Designing a nanobody against a DUF4219 domain-containing protein

The target is a DUF4219 domain-containing protein from Mesangiospermae.

Target sequence: MIQPQIPRLTKTNYGNWNIQMKALLGSQDCWDIVVKGYVEPENAAAEAVLTNEEKRALKDARKRDQRTLYYIFQAVDESNFEKIAEATTAKQAWETCKNHSKELRKQKRYVFNHSEPSLRC

Starting nanobody, numbered sequentially along the chain: EVQLVESGGGLVQPGGSLRLSCAASGFTSSIFFVGWFRQAPGQEREFVALINLIKGIEDYSDSARGRFTISRDNAKNTVYLQMNSLKPEDTGVYFCAAVTRRLSDDVPARFYWGQGTQVTVSS

Predicted complex (target, then binder):
């Protein structure tokens, strides 16, 4: 079995990265954990009162979340890695990448107005 | 600051077993996530298994689930991949990778790769 190539998020490629990562994570049944996240019990007592069915679903959600987080860690450049290194969930990591890319798109738009004419030479 | 060295690869017959080791050195207390990847000839590197060392959560690729077990020995700063029921399709270079948390300005958060160990499954 061959995994799709994991893309690398850079300063300039969020749009393409987003599409490719959605396809990758969707193929592994992991995209919903990015979009919806999952609910952690507040403490051990709250976890202990869950039904057996709820405990199995929680265990599955935790596994999928951590696998997805590891994919996201692998799929970013060093700048983005520093931003997401403290993330504990895939949703948190993804939203951090998205927000950072929005900031870079704003800066790129400014730099584009000042430096892009020289690159067109 | 963190170095990872894989070992335990080799030639084995189909159905056999190997245990890979990922020995960490340097600022090993910063490591909280370790995974195994593999790369077959002519293929992209693919995920095999992971362990979150803080939460104790393990997960596996579909091809590894049921045959491979990731585990750790904190005293030795080593993560293992026990591979049972090996198939020719498991042939490749196996890499471990670690995610570190920031402990200080001198110990940053990073993703580190080992050098790889060769696993060959053939009759």

All structures and binding changes here are a model's predictions, not measurements.

1. Q: The binder's G35 makes a backbone hydrogen bond to target Y70, its L50 rests against target R67 and Y70, and its R102 forms a salt bridge with target E82. What do G35→T, L50→S and R102→Y do? A: The modelled interaction gets much weaker, with no reliable placement of the binder. Threonine may crowd Y70, while the other mutations probably sacrifice hydrophobic packing and a charge pair.

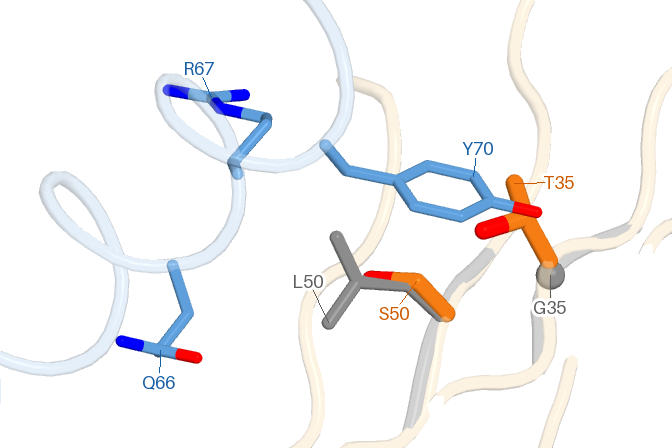
L50→S and G35→T overlaid on the earlier pose, with old side chains gray, new ones orange, and target Q66, R67 and Y70 blue. In every panel, a dashed line is a polar contact in that particular model; the text counts only contacts that most of the models share.

2. Q: Binder F33 in CDR1 contacts target Q66, L69, Y70 and F73, and binder A109 in CDR3 meets target F81. How do F33→T and A109→W fare? A: They fall far behind in the prediction, and the pose is uncertain. Threonine may be too short to cover that patch, or tryptophan too bulky beside F81.

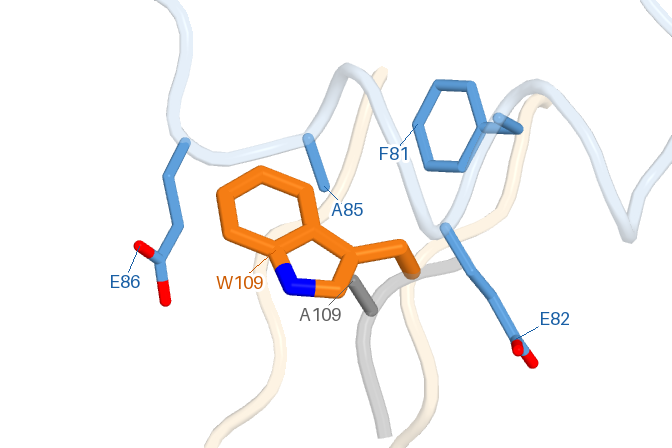
A109→W with target F81, E82, A85 and E86.

3. Q: Binder V99 sits against target Y70, F73 and F81, and binder R110 pairs with target E78. The binder's V34 and P108 graze target Y70 and E82, respectively. What follows from V34→L, V99→A, P108→L and R110→P? A: The variant underperforms in silico, leaving its contacts unresolved. Reduced packing on the aromatic rings and a missing salt bridge are plausible causes.

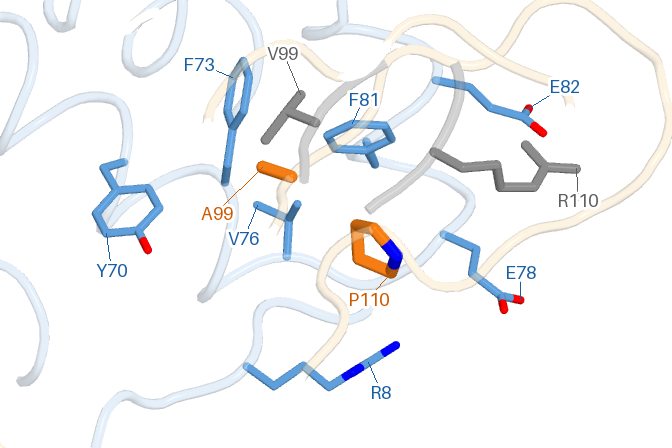
V99→A and R110→P with target Y70, F73, E78 and F81.

4. Q: Binder F32 leans on target F73, while binder V34 only brushes target Y70. What happens with F32→V and V34→I? A: The prediction puts this pair far behind, without a dependable pose. Both new residues branch near the backbone and might reshape CDR1, but their effects cannot be separated.

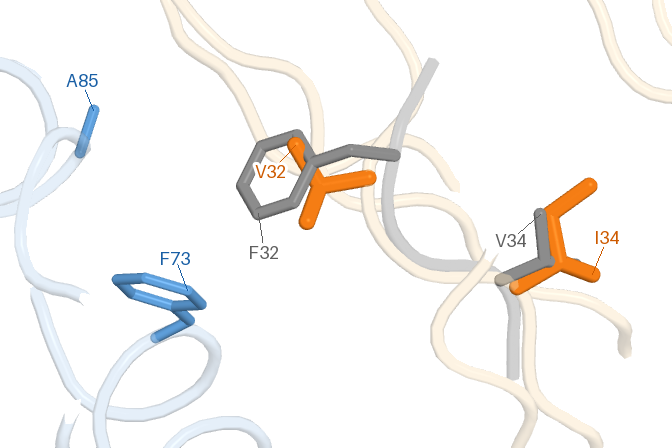
F32→V and V34→I with target F73 and A85.

5. Q: In CDR2, binder L50 touches target R67 and Y70, and binder I57 touches target R62, K63 and Q66. In CDR3, A109 and R110 meet target F81 and E78, respectively. What about L50→A, I57→L, A109→Y and R110→Y? A: A much weaker modelled interaction results, with no clear docking. Alanine may leave a cavity, while the tyrosines add bulk and remove a charge.

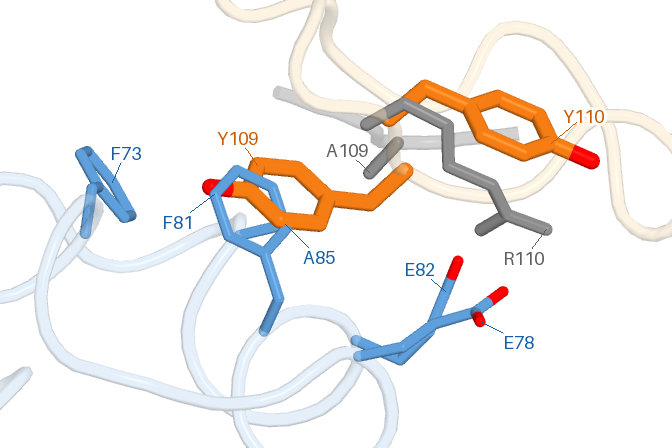
A109→Y and R110→Y overlaid on the earlier pose, with target E78, F81, E82 and A85.

6. Q: With those same CDR2 contacts at stake, how do L50→I and I57→L perform? A: They come out behind in the prediction, and the binder's position is uncertain. Both mutations preserve size and hydrophobicity, so shape probably matters at one or both sites along this target helix.

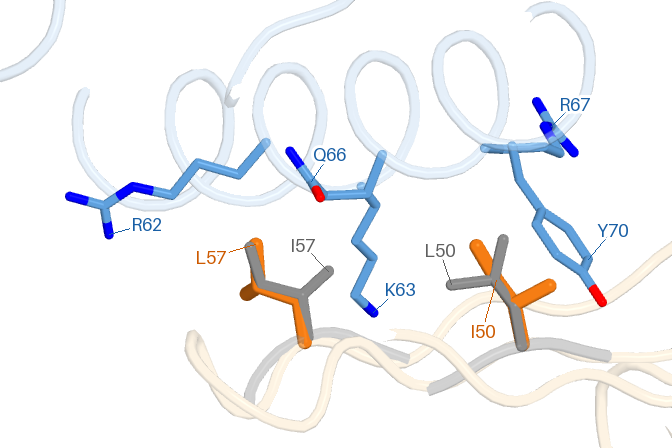
L50→I and I57→L with target R62, K63, Q66, R67 and Y70.

7. Q: Binder D59 forms a salt bridge with target R67, binder A97 hydrogen-bonds through its backbone to target Y70, and binder A109 touches target F81. What do D59→W, A97→I and A109→R bring? A: The variant heavily underperforms in silico, so the starting design remains the running best. No trustworthy pose emerges. Losing the negative partner of R67 may hurt, as may crowding from the larger side chains.

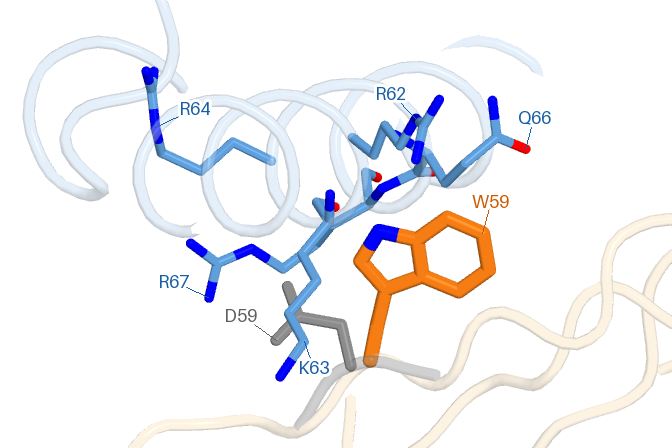
D59→W overlaid on the earlier pose, with target K63, Q66 and R67.

8. Q: Binder F33 covers target Q66, L69, Y70 and F73, and binder N52 hydrogen-bonds to Q66. The binder's P108 skims target E82, and its A109 contacts target F81. How do F33→M, N52→Q, P108→K and A109→P compare? A: The modelled interaction gets stronger, and all four mutations enter the running best. M33 keeps the old contacts except L69, Q52 both bonds to and packs against Q66, K108 still skims E82, and P109 meets target A85. Binder K55 loses its hydrogen bond to the target's T88 backbone, and binder R102 its salt bridge with E82. Flexible methionine and longer glutamine may fit the helix better, and proline may steady CDR3, but none is tested alone.

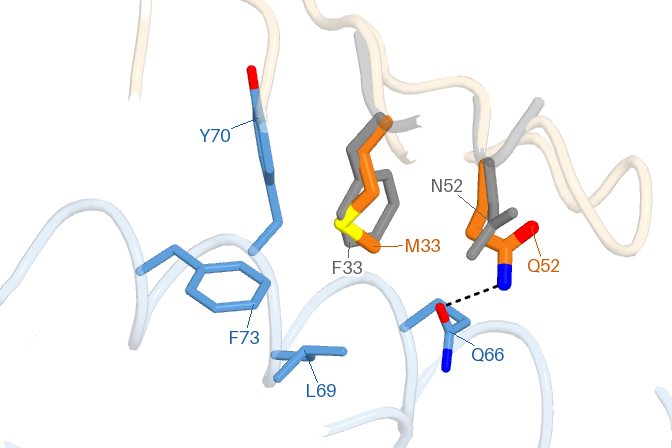
F33→M and N52→Q with target Q66, L69, Y70 and F73.

9. Q: Binder G35, L50 and V99 all contact target Y70, with L50 also reaching target Q66 and V99 target F73. Binder R110 now just grazes target F81. What comes of G35→R, L50→V, V99→I and R110→T? A: This step lands far behind in the prediction, with no settled pose. Arginine may fill the room that glycine leaves for Y70, although the other mutations could contribute.

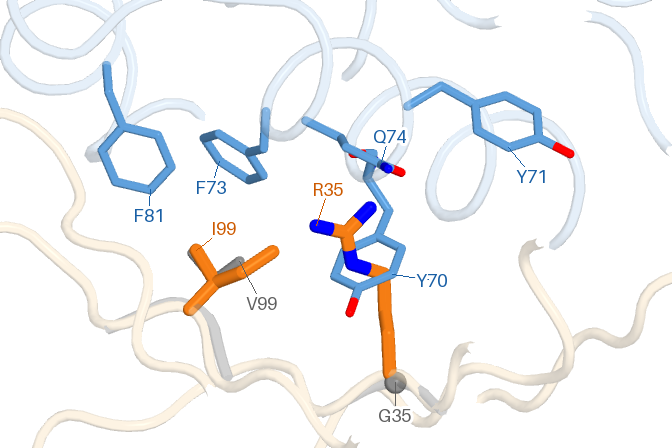
G35→R and V99→I overlaid on the earlier pose, with target Y70, F73, Q74 and F81.

10. Q: Binder V34 lightly touches target Y70, and binder P109 rests on target A85. What is the effect of V34→I and P109→R? A: The modelled interaction becomes far weaker, and contacts cannot be assigned. Every variant with a large residue at binder position 109 has lost, suggesting limited space, but V34→I also appears in step 4.

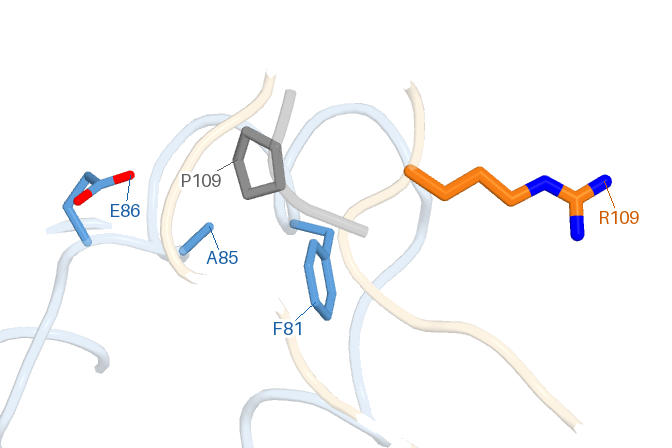
P109→R overlaid on the earlier pose, with target F81, A85 and E86.

11. Q: Binder V34 hardly reaches target Y70, whereas the neighboring G35 backbone hydrogen-bonds to it. Where do V34→K and G35→M leave the design? A: Far behind in the prediction, and without a credible pose. Threonine, arginine and methionine at position 35 all accompany large losses, suggesting that Y70 needs the space, though each comes with other mutations.

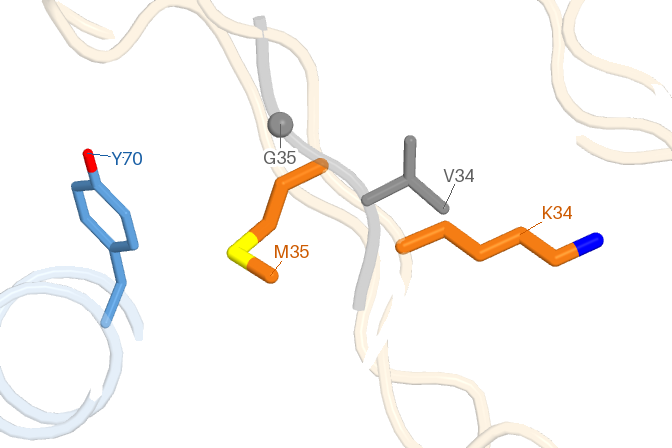
G35→M and V34→K with target Y70.

12. Q: Binder V99 lies against target Y70 and F73, while binder D105 has no lasting target contact. What do V99→P and D105→G change? A: The pair outperforms the running best in silico and is carried forward. P99 additionally reaches target F81. Binder R101 now touches target E86 and hydrogen-bonds to the backbone of target A85 and A87, while binder I57 leaves target Q66. Proline's rigidity and glycine's freedom may together reshape CDR3 to position R101.

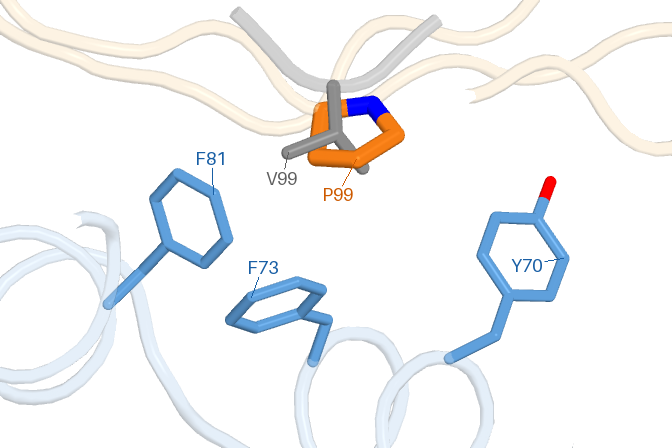
V99→P with target Y70, F73 and F81.

13. Q: Binder V34 still only skims target Y70, and binder L103 makes no consistent contact. How do V34→T and L103→R turn out? A: They come out ahead in the prediction and join the running best. T34 remains marginal and R103 finds no steady partner, so the contacts do not explain the gain.

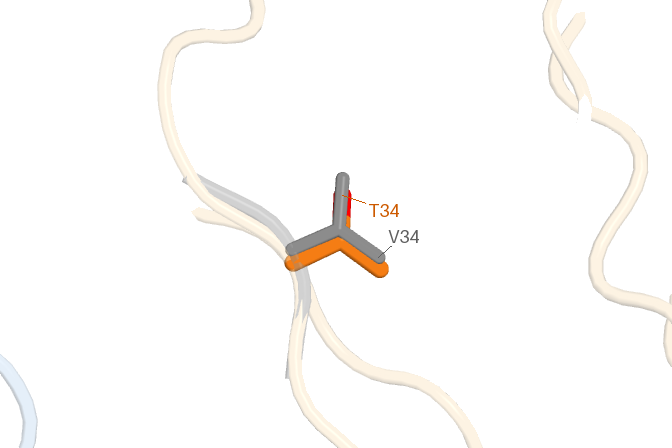
V34→T, with no target residue near enough to draw.

14. Q: Binder F32 contacts target F73, binder I54 has no regular partner, and binder K55 brushes target Q66 and T88. What results from F32→N, I54→R and K55→D? A: The modelled interaction weakens sharply, and the complex has no reliable arrangement. Losing the aromatic contact or altering the charges on CDR2 could be responsible.

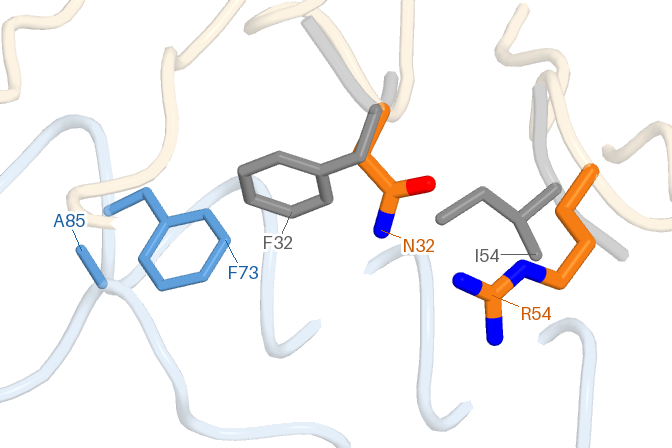
F32→N and I54→R with target F73 and A85.

15. Q: Binder F32 and K55 have those same contacts, and binder D106 has no persistent one. What happens with F32→N, K55→D and D106→K? A: This combination outperforms in silico and becomes the running best. None of the new residues holds a steady contact, but binder R101 gains target F73, binder R102 meets target E86, and binder R103 forms a salt bridge with target E82. Binder F47, I57 and P99 lose their links to target Q3, R62 and Y70, respectively. A more positive CDR3 may suit the acidic patch. The loss in step 14 could therefore reflect I54→R, the absence of D106→K, or both.

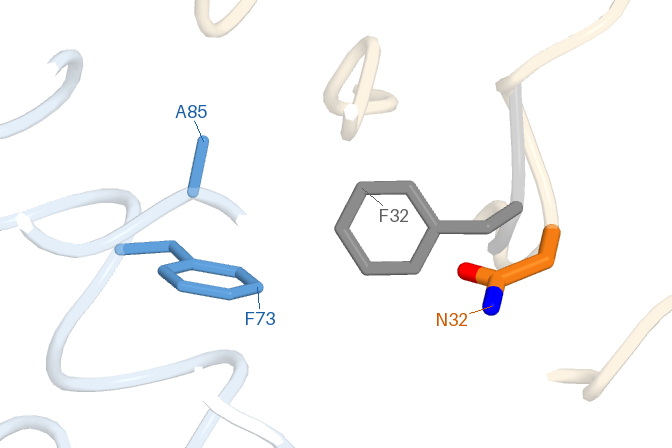
F32→N with target F73 and A85.

The overall best combines steps 8, 12, 13 and 15, and is far ahead of the start in the prediction, with a confidently modelled interface: EVQLVESGGGLVQPGGSLRLSCAASGFTSSINMTGWFRQAPGQEREFVALIQLIDGIEDYSDSARGRFTISRDNAKNTVYLQMNSLKPEDTGVYFCAAPTRRRSGKVKPRFYWGQGTQVTVSS

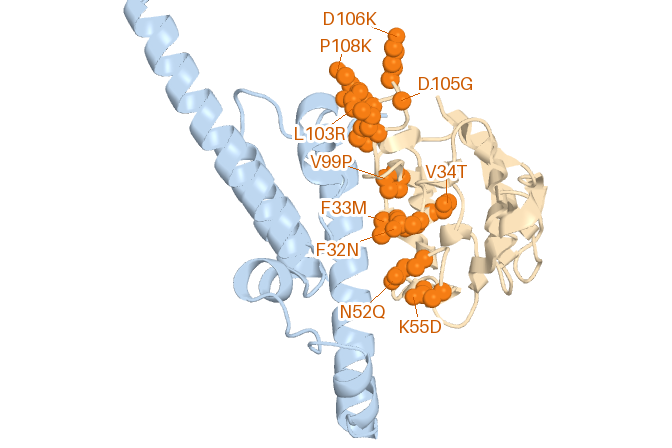
The final complex, with the target pale blue, the binder pale orange and the side chains that differ from the start as orange spheres.

The predictions favor hydrophobic cover for target Y70, F73 and F81, supplied by binder M33, F37, F47, L50, P99 and F111. Small binder residues G35 and A97 offer their backbones to Y70, and compact P109 fits against target F81, E82 and A85.

Around this core, they favor complementary polar groups. Binder Q52 lies against target Q66, and acidic D59 pairs with target R67. In a positively charged CDR3, R103 and R110 pair with target E82 and E78, respectively, while R101 bonds to the target backbone.

The predictions argue against enlarging binder G35, replacing L50 with shorter or differently branched residues, placing bulk at 109, or removing the charges at 59 and 110. Because the mutations always come in groups, each of these preferences remains an inference.